Nanobody substitutions against a Treponema Hpt domain protein

The target is an Hpt domain-containing protein from Treponema.

Target sequence: MNDLNNQNVPKIQKAYEKCGCNYADALERFGSETLVEKIALKFLDDDSFSVLEEKMKGDDIYEKFRAAHGFKGVCANLGFSSLFELASELTEKFRAGQTEGTSEIFKELKNRKESLTGALREAAD

Starting nanobody, numbered sequentially along the chain: QVQLVESGGGLVQAGGSLRLSCAASGSFEEPAAMGWYRQAPGKQREVVATSLRTKFIYYADSVKGRFTISRDNDKNTVDLQMNNLKPEDTADYYCRAFLLDYSDRLEDYWGQGTQVTVSS

Co-folded model of the target and the binder:
């Protein structure tokens, strides 16, 4: 039995690392592991991704930009690096008035978001 | 250059209310998060409330139900309505904002603080 691994690495940190996210960045920003955990778990209740998903169905590029930019900001604050890079790519395409390729980027973003939320729920158990 | 300007602090009797306001100015995209922290004498700085988006809000347990954070994304402001104030709410209150610049760097900014004193 390896009790040192269980004692030394928070479950929420393992969730970040599984998903290519930056726990150290979040910890430096928020100043405590307890606060990082509380704020990261609030992501499970955040609707910014759902707003982006809904805007992706329509034709309004400015609204897509605003939604992608908003989700990018949530990811930046939480240290969700692997989501941030795709949300940033969407943001820049929409800022430039471009939509080609954005469905594929969004599909991968959704896959990564689902993996991350699964890992966060598991860490909260 | 970016500046955060707080206002609204002061002296208030226990049970009273204050509204703090913070405006972000300068060259940046949209704020990623805005919020309020406080530091009482002899204590560490602590989060009071933070808003990553208008609906993604965190409150410290000690202020839930008494304080309300709100954002105006058009003006890049964040307000803290503080009701039913208690002497233990006495502290310096600091605005904090995380702003993305145009090179995708997240920058952390603090205001100068505004003092709230709650007399018993």
């Amino acid at each position: 039995m390896n009790d040192l691994n269980n004692q030394n690495v928070p479950k929420i940190q393992k969730a970040y690392e599984k998903c290519g996210c930056n726990y150290a960045d979040a910890l430096e920003r928020f100043g405590s592991e307890t606060l990082v955990e509380k704020i990261a778990l609030k992501f499970l209740d955040d609707d910014s991704f759902s707003v982006l998903e809904e805007k992706m169905k329509g034709d309004d590029i400015y609204e897509k930009f605003r939604a992608a930019h908003g989700f990018k900001g949530v990811c930046a604050n939480l240290g969700f690096s692997s989501l941030f890079e795709l949300a940033s790519e969407l943001t820049e395409k929409f800022r430039a008035g471009q939509t080609e390729g954005t469905s594929e980027i969004f599909k991968e973003l959704k896959n990564r978001k689902e993996s991350l939320t699964g890992a966060l729920r598991e860490a909260a158990d | 250059q970016v500046q955060l300007v707080e206002s609204g602090g002061g002296l208030v009797q226990a049970g009273g209310s204050l509204r703090l306001s913070c405006a972000a100015s300068g060259s940046f995209e949209e704020p990623a998060a805005m919020g309020w922290y406080r530091q009482a004498p002899g204590k560490q700085r602590e989060v009071v409330a933070t808003s990553l988006r208008t609906k993604f809000i965190y409150y410290a347990d000690s202020v839930k139900g008494r304080f309300t954070i709100s954002r105006d994304n058009d003006k890049n402001t964040v307000d803290l309505q503080m009701n039913n104030l208690k002497p233990e709410d006495t502290a310096d209150y600091y605005c904090r904002a995380f702003l993305l610049d145009y090179s995708d760097r997240l920058e952390d900014y603090w205001g100068q603080g505004t003092q709230v004193t709650v007399s018993s």

Every structure and outcome here is a computed prediction, untested by experiment.

Round 1. Q: Is Y58Q expected to increase the binder's affinity for the target? A: No, a large decrease is expected. In the starting design, Y58 of CDR2 lies against target L35, K38, I39 and K42. The variant cannot be placed reliably, so its contacts are unknown. A broad aromatic ring probably covers these aliphatic side chains, including the lysine stems, better than a flexible amide can. The starting design remains the parent.

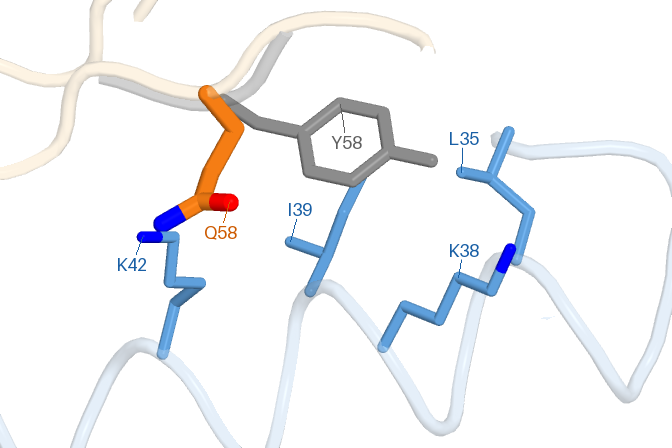
Y58Q laid onto the parent's pose near target L35, K38, I39 and K42, with the old side chain gray, the new one orange and target residues blue. In every panel, a dashed line is a polar contact in that particular model; only those that persist from model to model count as bonds in the text.

Round 2. Q: Does A33T hurt predicted binding? A: No, it is predicted to help. A33 in CDR1 only grazes target N77, whereas T33 hydrogen-bonds to it, including through the backbone. Binder R53 also leaves target G70 to form salt bridges with target D46 and D47, while binder K55 loses its bridge to D47. Either the bonding to N77 or the rearranged charges could account for the gain. A33T is carried forward.

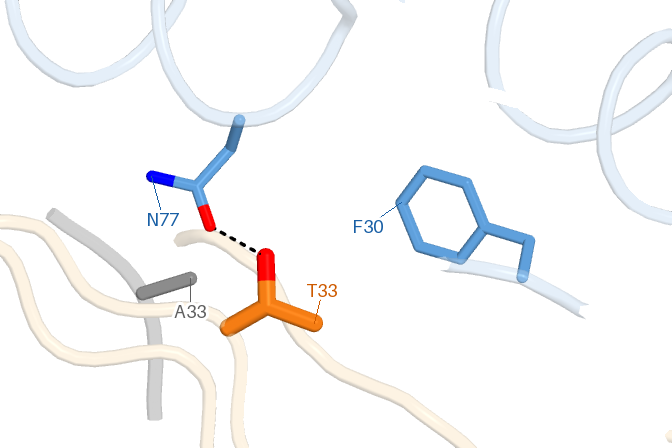
A33T beside target F30 and N77.

Round 3. Q: Is the variant with L52P, F56L and F98Y predicted to bind worse than the parent? A: Yes, far worse in the prediction. In the parent's CDR2, L52 rests on target V74, N77 and L78, and F56 on target I39, K42, F43, D46 and L78. F98 in CDR3 meets target R29. No dependable pose emerges for the variant. Proline may distort the loop while leucine covers less surface, but the effects cannot be separated here. The parent stays.

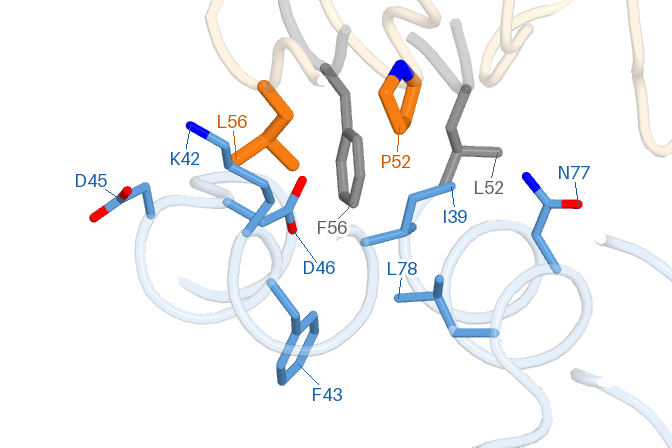
F56L and L52P near target I39, K42, F43, D46, N77 and L78.

Round 4. Q: Might R53L be expected to bind more poorly? A: Yes, poorer binding is expected. Binder R53 pairs with target D46 and D47 and touches S48 and V74; leucine keeps only V74. Binder K55 regains its bridge to target D47, but binder T33 loses its backbone bond to target N77. A nonpolar side chain seems a poor match for this acidic edge, and the substitution is dropped.

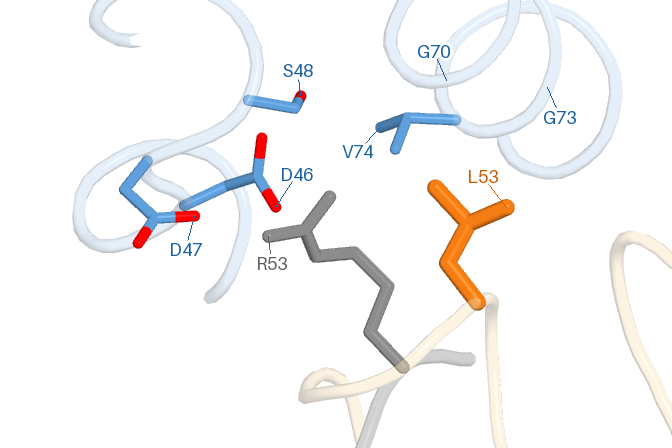
R53L near target D46, D47, S48 and V74.

Round 5. Q: A colleague thinks A32T binds more poorly than the parent. Does the prediction agree? A: Yes, predicted binding is weaker. A32 in CDR1 scarcely reaches target N77, while T32 hydrogen-bonds to it and sits against target G73. However, binder T33 loses its backbone bond to N77, binder R53 its bridge to target D46, and binder E29 its packing on target H69. These losses may outweigh the gains, which include a restored bridge from binder K55 to target D47. The parent is unchanged.

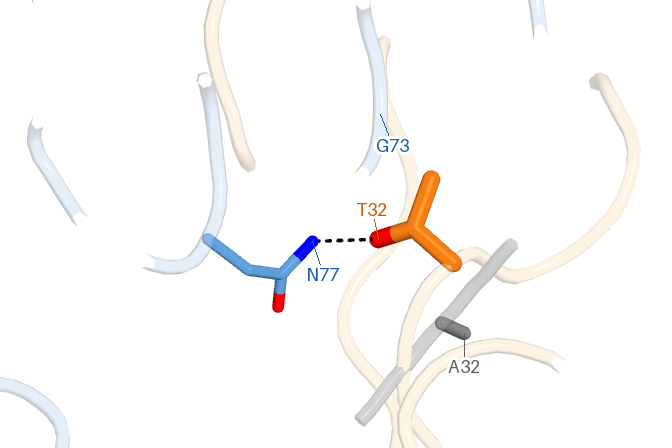
A32T beside target G73 and N77.

Round 6. Q: Compared with the parent, does F56Y improve modelled binding? A: No, modelled binding declines. Tyrosine gains a hydrogen bond to target D46 and still touches K42, but gives up phenylalanine's contacts with target I39, F43 and L78. The hydroxyl appears to draw the ring away from this hydrophobic patch, at a cost the new bond does not repay. Binder F56 stays.

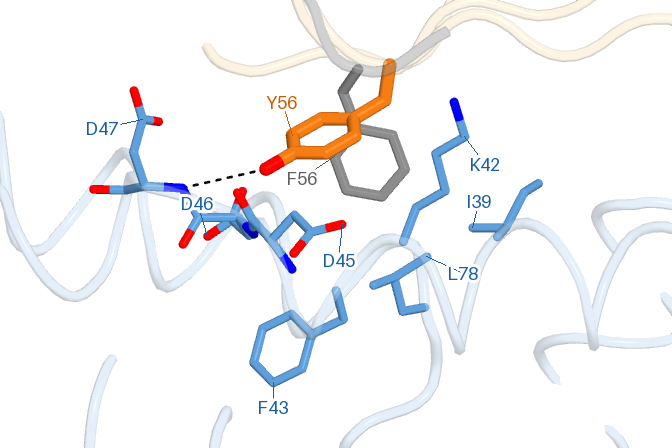
F56Y among target I39, K42, F43, D46 and L78.

Round 7. Q: Is R53Y expected to increase affinity? A: No, a decrease is expected. Tyrosine lies against target G70 and V74 and hydrogen-bonds to the G70 backbone, but arginine's salt bridges to target D46 and D47 disappear. As with leucine, a bulky side chain that leaves the aspartates unengaged seems to suit this site poorly. The parent is kept.

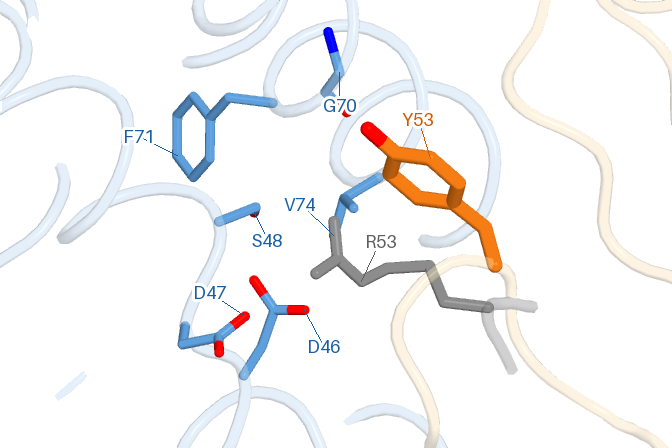
R53Y near target D46, D47, G70 and V74.

Round 8. Q: Do T33A, R53T and K55T together hurt predicted binding? A: No, they are predicted to help. Binder A33 gives up the hydrogen bonds to target N77. Binder T53 loses the salt bridges and only brushes target D46 and V74, and T55 skims target D47 where K55 had no stable partner. Binder Y58 regains contact with target K42, but overall the contacts do not explain the improvement. All three substitutions are carried forward, with none credited individually.

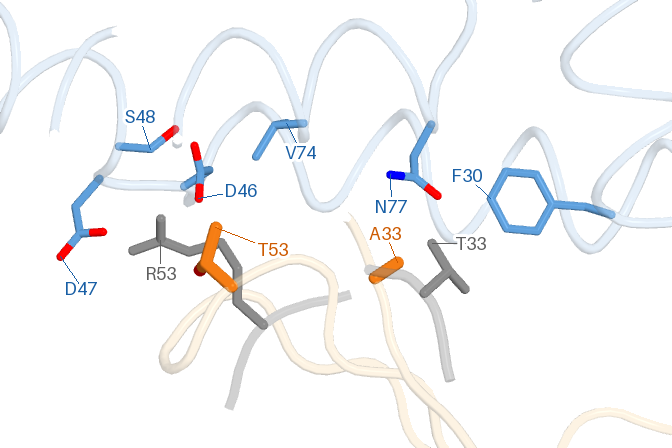
R53T and T33A near target D46, D47, V74 and N77.

Round 9. Q: On this parent, is the A32T variant predicted to bind worse? A: No, it is predicted to bind better. Alanine hardly meets target G73 and N77; threonine packs against the first and hydrogen-bonds to the second. These are the local contacts of round 5, but now nothing is lost elsewhere. The likely difference is that this parent has no T33 or R53 interactions to disturb. A32T joins the parent.

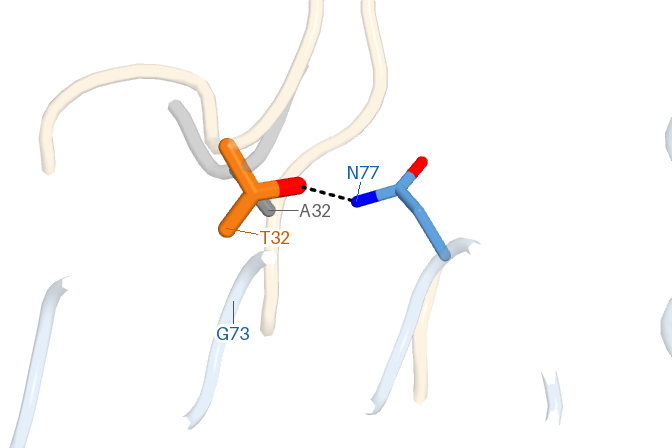
A32T with target G73 and N77.

Round 10. Q: Might F56L be expected to bind more poorly? A: Yes, weaker binding is expected. Leucine retains target K42, D46 and V74 but loses I39, F43 and L78, the same hydrophobic residues that tyrosine lost. A new hydrogen bond from binder T53 to target D46 apparently does not make up for the reduced packing. The substitution is not kept.

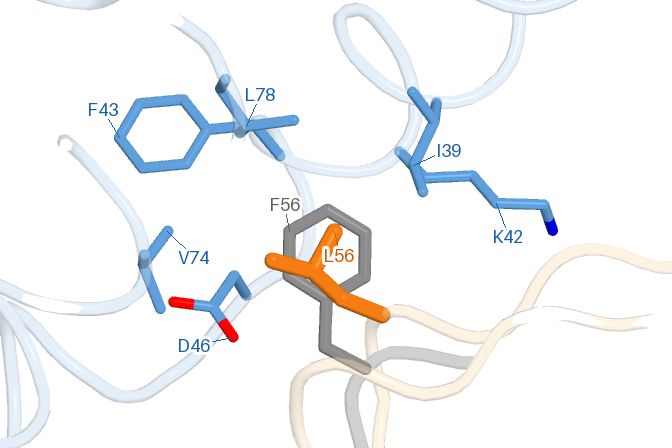
F56L among target I39, K42, F43, D46, V74 and L78.

Round 11. Q: Is it true that F98L is predicted to bind more poorly than the parent? A: No, predicted binding is comparable. Both phenylalanine and leucine lie against target R29, which suggests that this contact needs nonpolar bulk more than an aromatic ring. The parent retains F98.

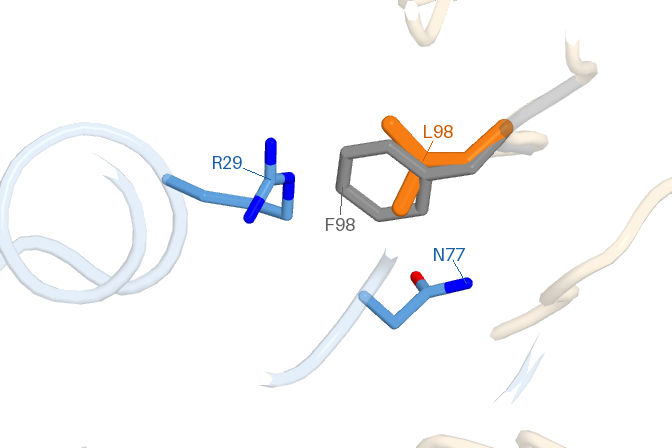
F98L beside target R29 and N77.

Round 12. Q: Compared with the parent, do E29D, F56L and F98L improve computed binding? A: No, computed binding declines. D29 in CDR1 preserves glutamate's hydrogen bond to target H69 and salt bridge to target R95, and adds packing on H69. Binder L98 still meets target R29. Of the contacts made by binder F56, however, L56 keeps only target D46. Given round 10, that lost packing is the likeliest cause. The parent stands.

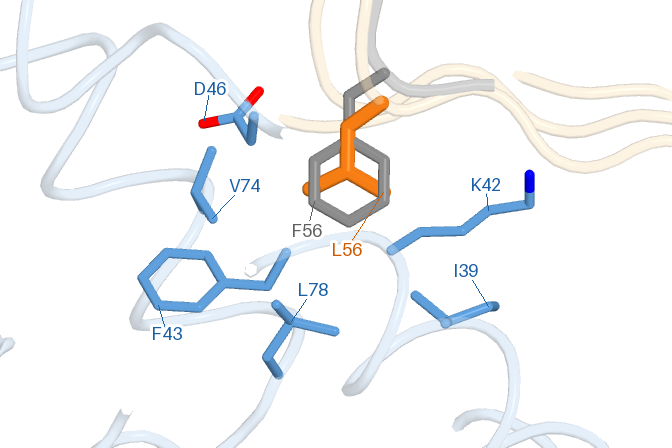
F56L near target I39, K42, F43, D46, V74 and L78.

Round 13. Q: Are E30R, L52T and Y58G expected to increase affinity? A: No, a large decrease is expected. In the parent, E30 lightly touches target R66, L52 covers target N77 and L78, and Y58 covers target L35, K38, I39 and K42. The variant has no trustworthy pose. Glycine removes the ring that seemed important in round 1, threonine offers less hydrophobic surface, and arginine may repel R66. Any of these could contribute, and none is kept.

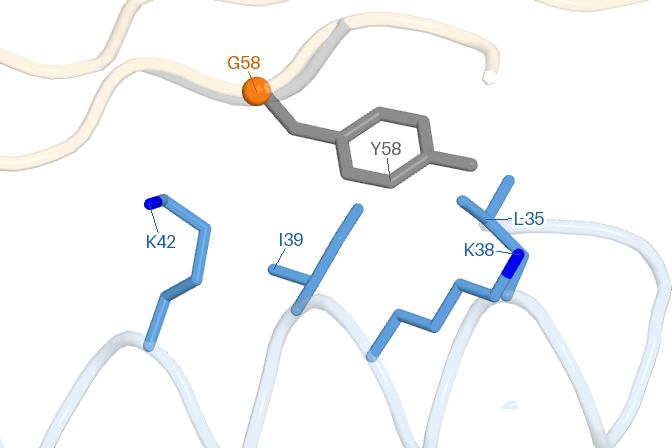
Y58G laid onto the parent's pose near target L35, K38, I39 and K42.

Round 14. Q: Do T53V, R96K and L100I hurt predicted binding? A: Yes, predicted binding suffers greatly. Binder V53 settles on target G70, where T53 brushed D46 and V74. In CDR3, K96 loses arginine's hydrogen bond to the target R29 backbone, and I100 keeps target K72 but loses A76 and F84. Binder L52 and F56 also part from target L78, and F56 from target F43. Packing seems to loosen across both loops, though no single substitution can be blamed. The parent stays.

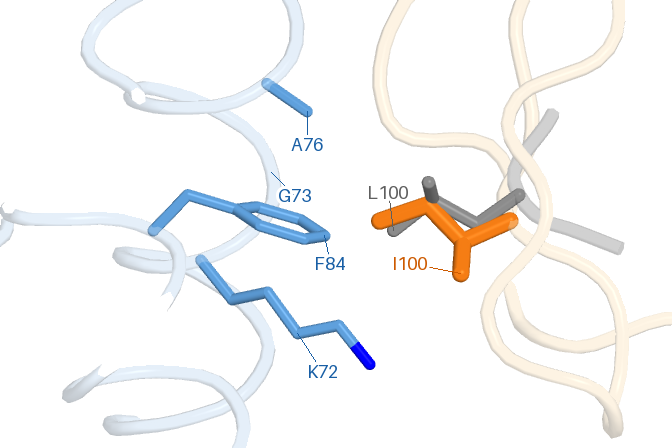
L100I near target K72, G73, A76 and F84.

Round 15. Q: Is the variant with E29D, T53S and F56L predicted to bind worse? A: No, it is predicted to bind better. Binder S53 hydrogen-bonds to target D46, which T53 only grazed, and binder T55 gains hydrogen bonds to D46 and the target D47 backbone. Binder L56 holds target K42, F43 and D46 but releases I39, V74 and L78. Binder D29 keeps the bridge to target R95 and trades a hydrogen bond to target H69 for packing, while binder R96 loses its bond to target R29. Comparison with round 12 suggests that serine lets CDR2 form enough polar contacts to offset the smaller leucine, although no variant isolates T53S. All three are kept.

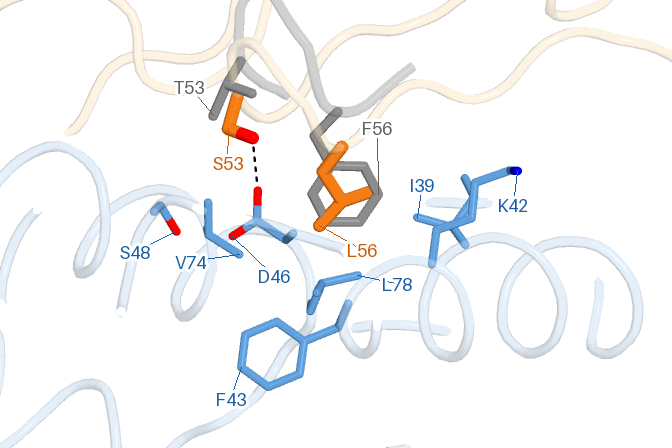
F56L and T53S near target K42, F43, D46, S48 and V74.

The round 15 design is the best overall, predicted to bind far better than the start through the net changes E29D, A32T, R53S, K55T and F56L.

Final sequence: QVQLVESGGGLVQAGGSLRLSCAASGSFDEPTAMGWYRQAPGKQREVVATSLSTTLIYYADSVKGRFTISRDNDKNTVDLQMNNLKPEDTADYYCRAFLLDYSDRLEDYWGQGTQVTVSS

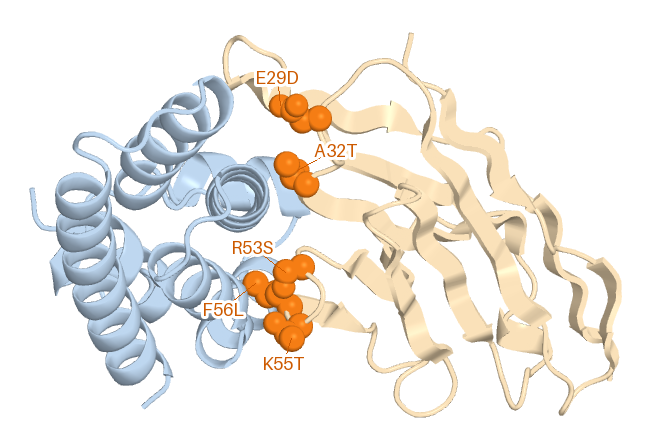
The whole final complex, with the target pale blue, the binder pale orange and side chains that differ from the start as orange spheres.

The predictions favor a binder whose CDR2 combines hydrophobic packing with small polar side chains: Y58 across target L35, K38, I39 and K42, L52 against target N77 and L78, and hydroxyls at 53 and 55 facing target D46 and D47. At binder position 56, phenylalanine beats tyrosine and leucine as single substitutions, and leucine succeeds only alongside D29 and S53. In CDR1, the favored designs keep an acid at 29 for target R95 and benefit from a threonine at 32 or 33 for target N77, though not both together. In CDR3, they retain L100 against target K72, A76 and F84, and position 98 accepts phenylalanine or leucine. The predictions disfavor leucine or tyrosine at binder position 53, loss of the ring at 58, and combinations that disturb several packing residues at once.